# Substitutions in an antibody Fv modelled against a Microbacterium glutaredoxin

The target is a glutaredoxin family protein from Microbacterium, possibly a single domain of it, and the binder is an antibody Fv. All structures and outcomes here are computational predictions, and none has been tested experimentally.

Target sequence: MTTITLIGKDGCHLCDVARGVVEHVLAEMPEDAADRVEVVEKSILEDDALYAEWWEKIPVVLIDDRVHAHWRVAPERLREAVMAAAGVKGVAR

Starting design: VH: EVQLVESGGGLVQPGGSLRLSCAASGFRLKNNLLSWVRQAPGKGLEWVSVIDLFGSTNYADSVKGRFTISRHNSKNTLYLQMNSLRAEDTAVYYCARVGNNKDVWGQGTTVTVSS VL: DIVMTQSPSFLSASVGDRVTITCRASQGEELLFVAWYQQKPGKAPKLLIYATSKRYSGVPSRFSGSGSGTEFTLTISSLQPEDFATYYCQQYDISFHPTFGQGTKLEIK

Backbone model:
């Protein structure tokens, strides 16, 4: 299982764009690869630790708890990273 | 095979309620953007509601406050709860994963709101 | 919400004709992608074009899509008898309100 975490808040335009990019990428993935992905959304307004760490950097996209991108998310780069993580993670470790 | 099957349509009086169901097979709903789309007799397609991968929901203005979309991932089933129904809600209701390379539509279920 | 307006609403053409259907979005800065559907009476819509210009699997090469900003087109390069149908554009915006145009009914002589 590969986890994509989107960190943002309500009322953030760039966060809305990043959500769209994540959803578009997952929508285009093969069914079996997409089924190996978990998506999680977190709000900096609901977690003081997230606020302290990320408030200047939202939206943040993590793949398996590692920062993939912040502010702007390139669809092609995200697709490559998620496909690699989902393919490798299904057998690795 | 990827498939969506709607059920729960029927005849209901104005002000009444119905719950539509959409059972998915061949894929998991959890990682998909899912929509309800309706078509009144002789009319065009109208988007009704969407639930995204994160569980966020949106509605057409014409149904806000009356309709609720939900997803039950363990049953792999999408729902549309329709309250305070009006004559103009009469339509075929489709469950769909729309607008991408994995496009799939159900056959539709008919809702008729009439006295 | 982004409003998609199709033109023409009705179109009559002969087999072999080149047909163009246009869809205009009320604003372009929130729009992510456009899709095109074909619907025949009594059937669910069938996807022709997604991501503005990509043909869906199994769709004949006579169908093509293009556009950017607020204006998008579906072109049928050589109309066939089986192409009589109603055609819809559909958009995604950043708010994920996947709205449809009002439709274009294509009649074949």

The site spans helical and strand surfaces, mixing acidic residues such as Glu23, Glu28, Glu31 and Glu38 with nonpolar ones such as Leu26 and Val39. Binder residues are marked VH or VL and numbered sequentially along each chain; unmarked residues belong to the target. Each variant is compared with the template, the best design up to that point.

## VH asparagine 31 to tyrosine, VH asparagine 101 to valine and VL phenylalanine 33 to isoleucine

VH Asn31 hydrogen-bonds to the backbone of Ala34 and Val37, VH Asn101 bonds to that of Glu28, and VL Phe33 rests against His24. In our computational screen, replacing them with tyrosine, valine and isoleucine is predicted to weaken binding greatly. No reliable complex emerges. Losing the hydrogen-bonding amides may matter, but the substitutions cannot be judged separately.

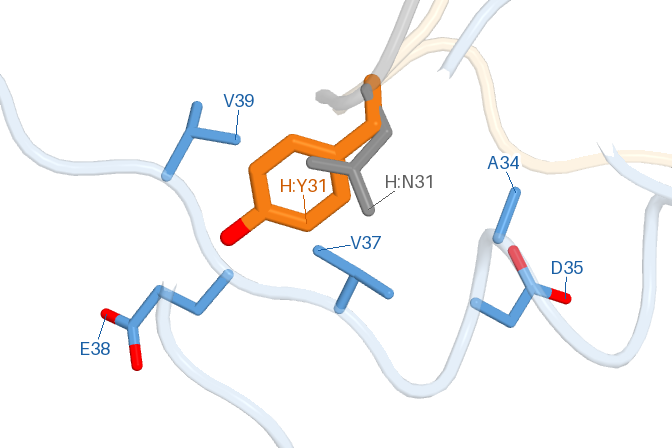
VH asparagine 31 to tyrosine near Ala34 and Val37, with the old side chain gray, the new one orange and target residues blue. These views use one predicted model apiece and draw its polar contacts as dashes; a bond that most other predictions lack is treated as absent in the text.

## VH asparagine 31 to glycine

Here glycine alone replaces the amide that reaches the backbone of Ala34 and Val37. Under this substitution, predicted binding is worse, and the binder's placement becomes uncertain. Glycine has no side chain to make those bonds and may also loosen CDR-H1.

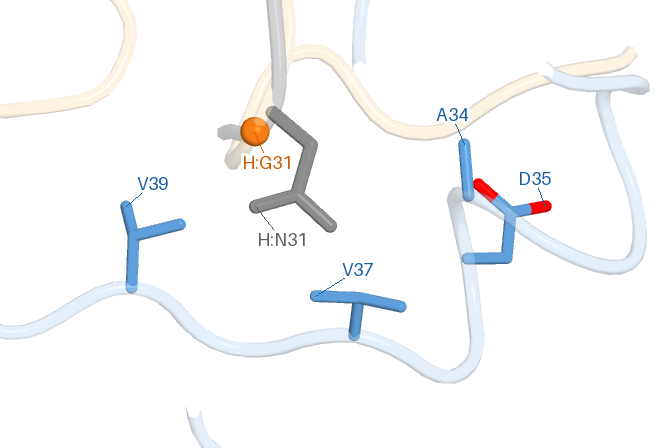
VH asparagine 31 to glycine, beside Ala34 and Val37.

## VH asparagine 101 to lysine

VH Asn101, in CDR-H3, hydrogen-bonds to the Glu28 backbone. Lysine here is likely an improvement in predicted binding, and it enters the template. It keeps that bond and also lies against Glu28, so a flexible, positive side chain probably suits this acidic spot. Elsewhere, the VH Arg28 backbone gains a bond to Asp35, while VH Leu53 and VH Lys102 give up some contact.

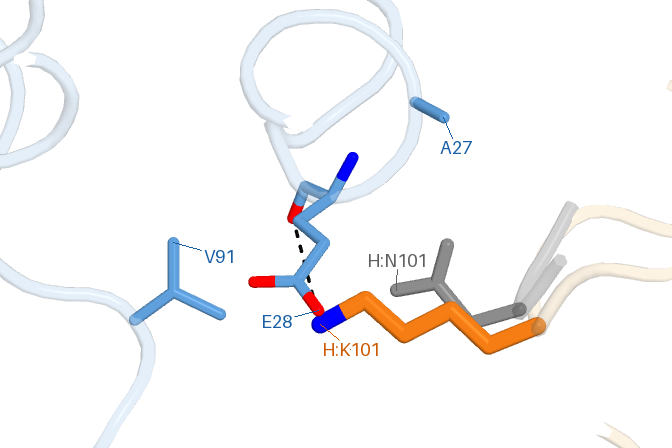
VH asparagine 101 to lysine, beside Ala27 and Glu28.

## VH lysine 102 to asparagine

VH Lys102 bonds to the backbone of Leu26 and Met29, presses on Ala27 and Glu31, and forms a salt bridge with Glu31. With asparagine in its place, the modelled association seems to deteriorate sharply. No dependable pose remains. A short, neutral side chain presumably cannot reach the backbone oxygens, and it cannot supply the salt bridge.

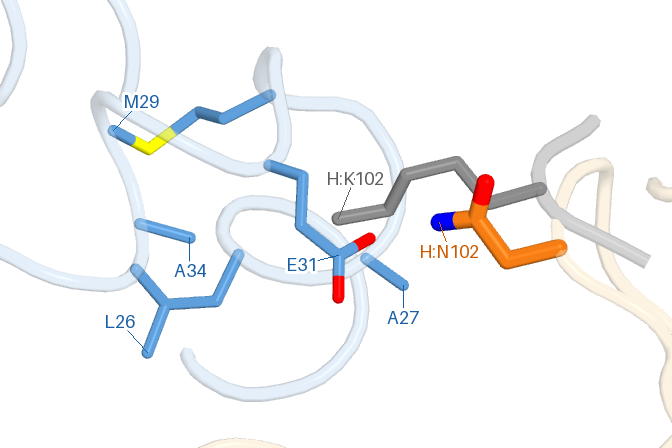
VH lysine 102 to asparagine, near Leu26, Met29 and Glu31.

## VH lysine 102 to arginine

The same lysine, with its backbone bonds and bridge to Glu31, now gives way to another positive residue. Should arginine be adopted, the target is expected to be held more weakly. The new side chain preserves those contacts and adds a bond to the Ala27 backbone, so its own interactions do not explain the decline. Its bulkier tip may shift other residues: among mixed changes, VH Lys30 loses a bond to Asp35 and VH Leu53 leaves Val39.

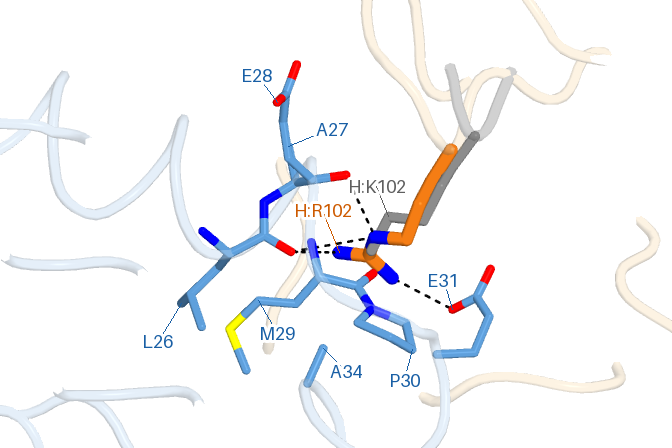
VH lysine 102 to arginine, near Leu26, Ala27, Met29 and Glu31.

## VH leucine 53 to phenylalanine, VH lysine 101 to arginine and VL tyrosine 92 to arginine

VH Leu53 sits against Glu23 and Val39, VH Lys101 engages Glu28, and VL Tyr92 grazes Glu23. Our screen predicts that phenylalanine at the first position and arginine at the others weaken binding severely. The complex has no trustworthy arrangement. Crowding by the larger VH side chains is possible, though no single substitution can be blamed.

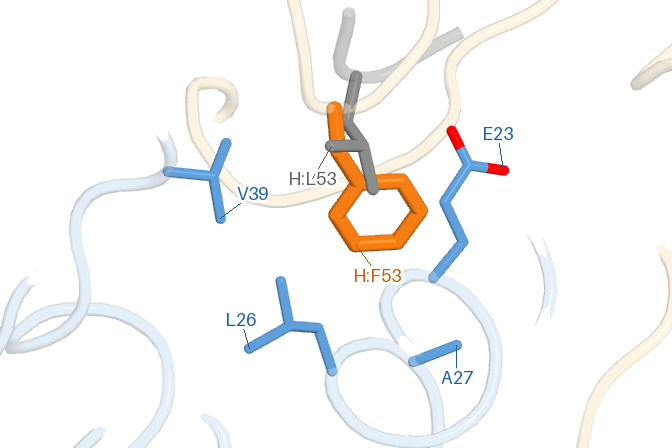
VH leucine 53 to phenylalanine, near Glu23, Leu26 and Val39.

## VH lysine 101 to tyrosine

VH Lys101 lies along Glu28 and bonds to its backbone. Under the substitution to tyrosine, predicted binding is much worse, with no settled pose. A rigid, uncharged ring probably cannot reach the backbone as lysine and asparagine do.

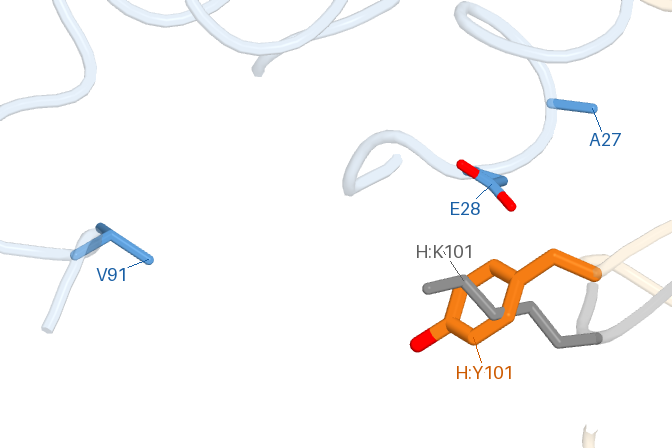
VH lysine 101 to tyrosine, beside Ala27 and Glu28.

## VH aspartate 52 to serine

VH Asp52, in CDR-H2, presses against Glu23, bringing negative charges together. Serine is likely a gain for modelled binding and is carried into the template. It only brushes Glu23, while VL Phe96 gains contact with that residue. The benefit probably comes from relieving repulsion.

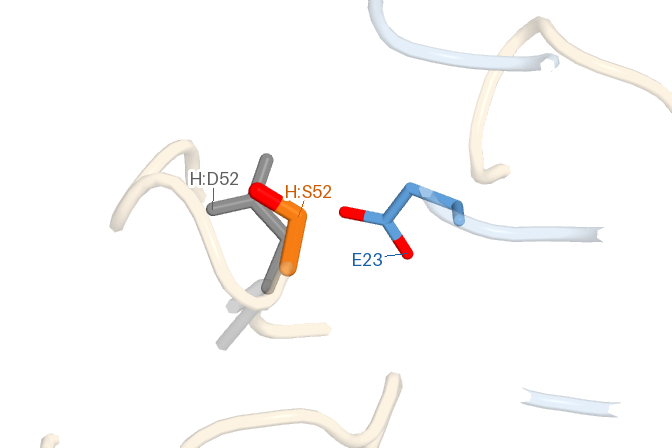
VH aspartate 52 to serine, beside Glu23.

## VH arginine 28 to histidine, VH asparagine 31 to tryptophan and VH lysine 102 to leucine

VH Arg28 contacts Asp35, and VH Asn31 touches Leu26 while bonding to the backbone of Ala34 and Val37. VH Lys102 links Leu26, Met29 and Glu31. With histidine, tryptophan and leucine respectively, the predicted association seems to deteriorate drastically, leaving no credible pose. Earlier variants suggest that VH positions 31 and 102 are both sensitive, but their shares here are unknown.

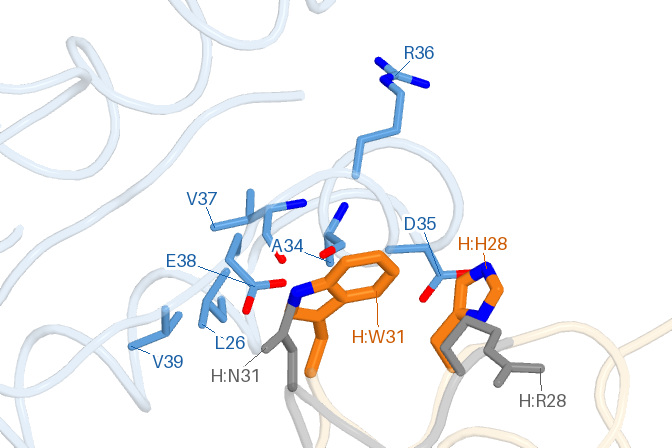
VH asparagine 31 to tryptophan and VH arginine 28 to histidine, laid onto the template's pose near Ala34, Asp35 and Val37.

## VH asparagine 100 to threonine

VH Asn100 makes only glancing contact with Ala27. Should threonine be adopted, the target is predicted to be held about equally tightly. Its contact is just as faint, which may explain the indifference, and the template keeps asparagine.

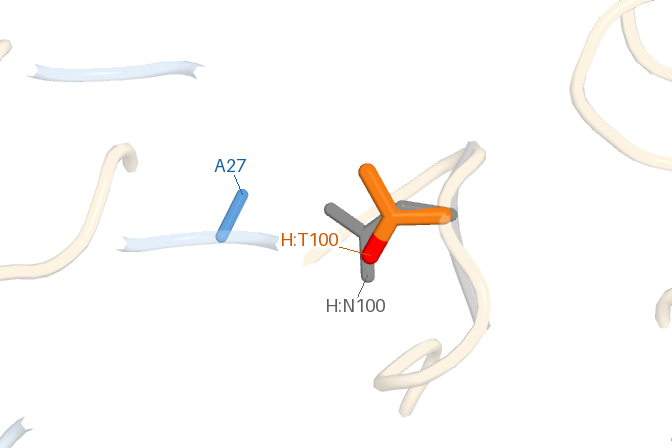
VH asparagine 100 to threonine, beside Ala27.

## VH lysine 101 to glutamate

VH Lys101 bonds to and rests on Glu28, although it also lies near the positive Arg79. In the screen, reversing its charge with glutamate is predicted to weaken binding. The new residue scarcely meets Glu28, and VH Val2 loses contact with Glu31. Glutamate cannot donate the backbone hydrogen bond and is probably repelled by Glu28. New bonds from VH Ser52 to Glu23 and VH Lys102 to Ala27 apparently do not compensate.

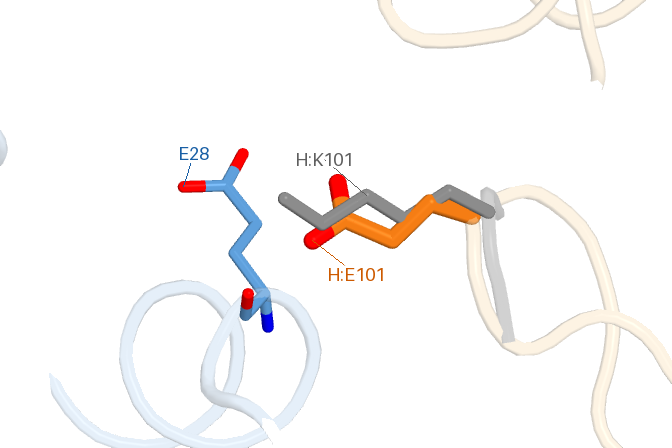
VH lysine 101 to glutamate, beside Glu28.

## VH phenylalanine 54 to leucine

VH Phe54 nestles among Leu6, Arg19, Val22, Glu23, Val39 and Glu41. Under the substitution to leucine, computed binding is worse. Leucine still reaches Arg19, Val39 and Glu41 but loses Leu6, Val22 and Glu23, and the CDR-H1 contacts around Asp35 rearrange. The smaller side chain probably underfills this recess between helix and strands.

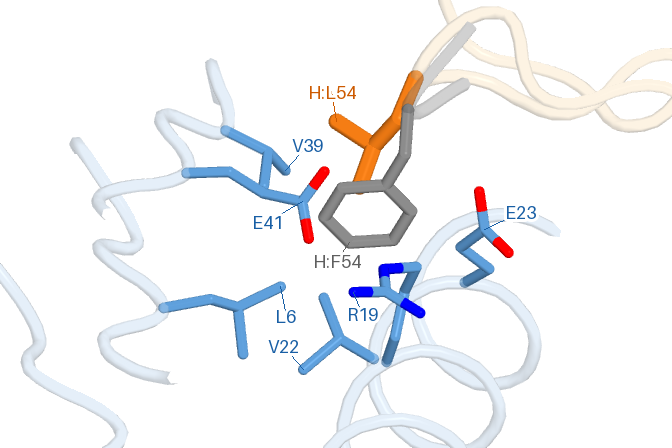
VH phenylalanine 54 to leucine, among Leu6, Arg19, Val22, Glu23, Val39 and Glu41.

## VH arginine 28 to lysine

VH Arg28 leans on Asp35 and bonds to it through its own backbone. Lysine is likely a wash for predicted binding and is not retained. Both interactions persist, as expected when one long, positive side chain replaces another and the bond uses main-chain atoms.

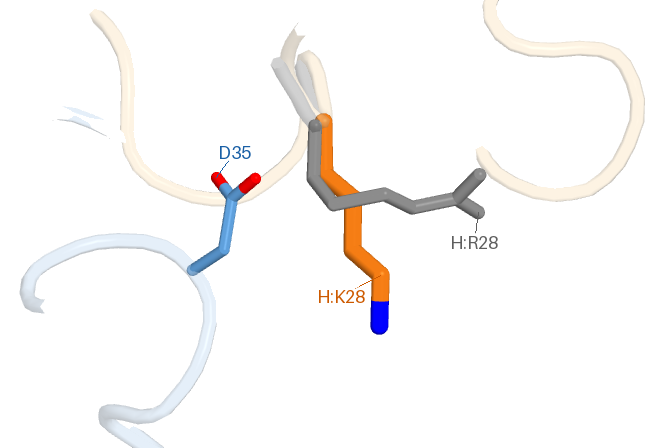
VH arginine 28 to lysine, beside Asp35.

## VL arginine 55 to leucine

VL Arg55, in CDR-L2, has no persistent contact with the target. With leucine there, the modelled association seems to hold, and the template is unchanged. Leucine also stays clear of the target, which probably explains why the lost charge matters so little.

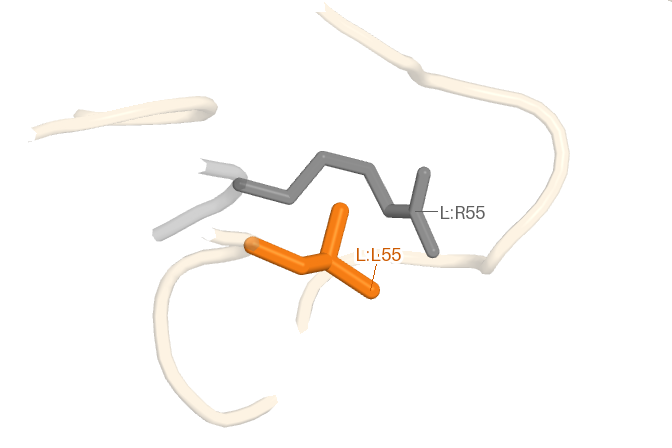
VL arginine 55 to leucine, with no target residue close enough to draw.

## VH phenylalanine 27 to leucine

VH Phe27, in CDR-H1, lies against Glu31. Should leucine be adopted, the target is expected to be held more weakly. Leucine hardly reaches Glu31. In addition, VH Lys30 loses its bond to Asp35, VH Asn31 leaves Leu26 and VH Leu53 leaves Val39, suggesting that the ring also helps position the surrounding loops.

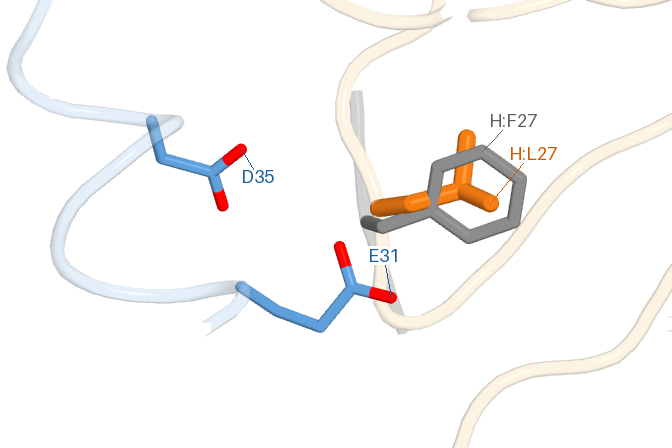
VH phenylalanine 27 to leucine, near Glu31 and Asp35.

## VH serine 52 to asparagine, VH leucine 53 to valine and VH asparagine 100 to threonine

VH Ser52 skims Glu23, and VH Asn100 skims Ala27. VH Leu53 contacts Glu23 and Val39, with its backbone bonding to Glu23. In our screen, asparagine 52, threonine 100 and valine 53 in VH are together predicted to strengthen binding, and all enter the template.

VH Asn52 rests on Glu23 and hydrogen-bonds to it, without aspartate's repulsion. VH Val53 loses the backbone bond but adds Leu26 to its neighbors, and VH Thr100 settles against Ala27. Threonine alone made little difference, which hints at a role for the CDR-H2 pair, but no variant isolates either member.

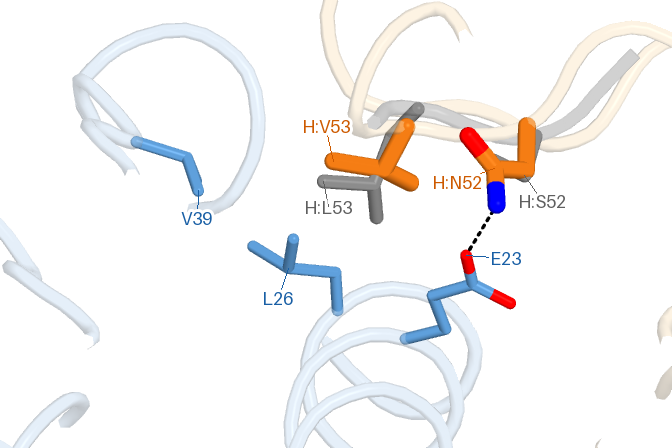
VH leucine 53 to valine and VH serine 52 to asparagine, near Glu23, Leu26 and Val39.

## VH arginine 28 to lysine, VH lysine 30 to aspartate and VH lysine 101 to arginine

VH Arg28 contacts Asp35. VH Lys30 bonds to the backbone of Asp35 and Val37 and forms a salt bridge with Glu38, while VH Lys101 now adds a salt bridge to its Glu28 contacts. Under the substitutions to lysine, aspartate and arginine, predicted binding is far worse, and no convincing pose is found. VH Lys28 was tolerated earlier, so suspicion falls on the others. VH Asp30 would face the like-charged Glu38, but neither it nor VH Arg101 is tested alone.

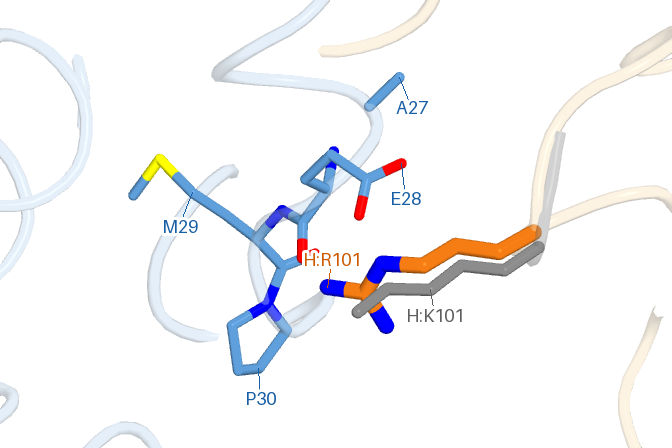
VH lysine 101 to arginine, laid onto the template's pose near Ala27, Glu28 and Met29.

## VL threonine 52 to valine

VL Thr52, in CDR-L2, makes no lasting target contact. Valine is likely neutral for predicted binding and is not kept. It is similar in size and likewise remains outside the interface.

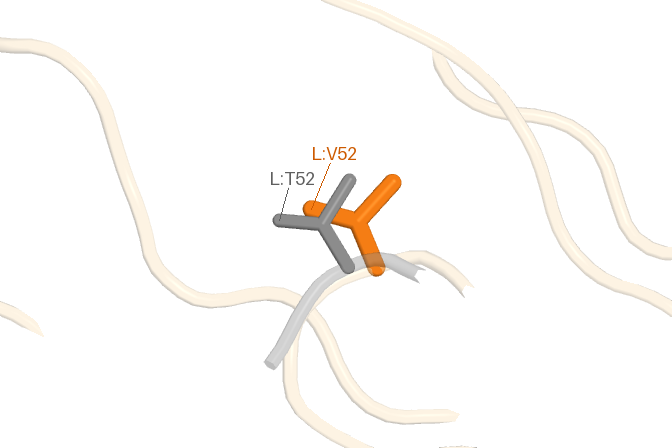
VL threonine 52 to valine, with no target residue near enough to draw.

## The resulting design and the target's preferences

The best design carries VH Asn52, VH Val53, VH Thr100 and VH Lys101. It is predicted to bind far better than the starting design, and its interface is modelled with confidence.

Final design: VH: EVQLVESGGGLVQPGGSLRLSCAASGFRLKNNLLSWVRQAPGKGLEWVSVINVFGSTNYADSVKGRFTISRHNSKNTLYLQMNSLRAEDTAVYYCARVGTKKDVWGQGTTVTVSS VL: DIVMTQSPSFLSASVGDRVTITCRASQGEELLFVAWYQQKPGKAPKLLIYATSKRYSGVPSRFSGSGSGTEFTLTISSLQPEDFATYYCQQYDISFHPTFGQGTKLEIK

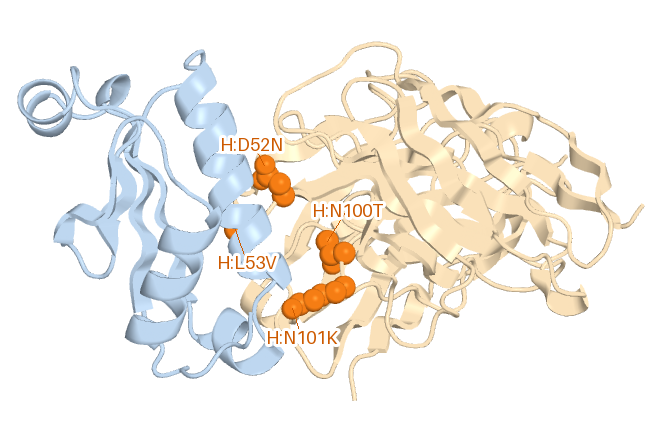
The whole final complex, with the target pale blue, the binder pale orange and side chains that differ from the start as orange spheres.

The predictions favor an interface carried mainly by VH, with lysines that meet both acidic side chains and exposed backbone: VH Lys101 at Glu28, VH Lys102 at Glu31 and, on less direct evidence, VH Lys30 at Glu38. VH Arg97 also pairs with Glu31. Neutral hydrogen-bonding side chains suit VH position 31, facing the backbone of Ala34 and Val37, and VH position 52, facing Glu23. Phenylalanine is preferred to leucine at VH positions 27 and 54, while a compact valine fits VH position 53 between Leu26 and Val39. VL Tyr92 adds a hydrogen bond to Glu23, whereas the VL positions tried in CDR-L2 offer no predicted gain.

The predictions argue against negative charge at VH positions 52 and 101, tyrosine at VH position 101, and removing the side chain of VH Asn31. They also disfavor replacing VH Lys102, where even arginine falls short, suggesting that shape matters there alongside charge.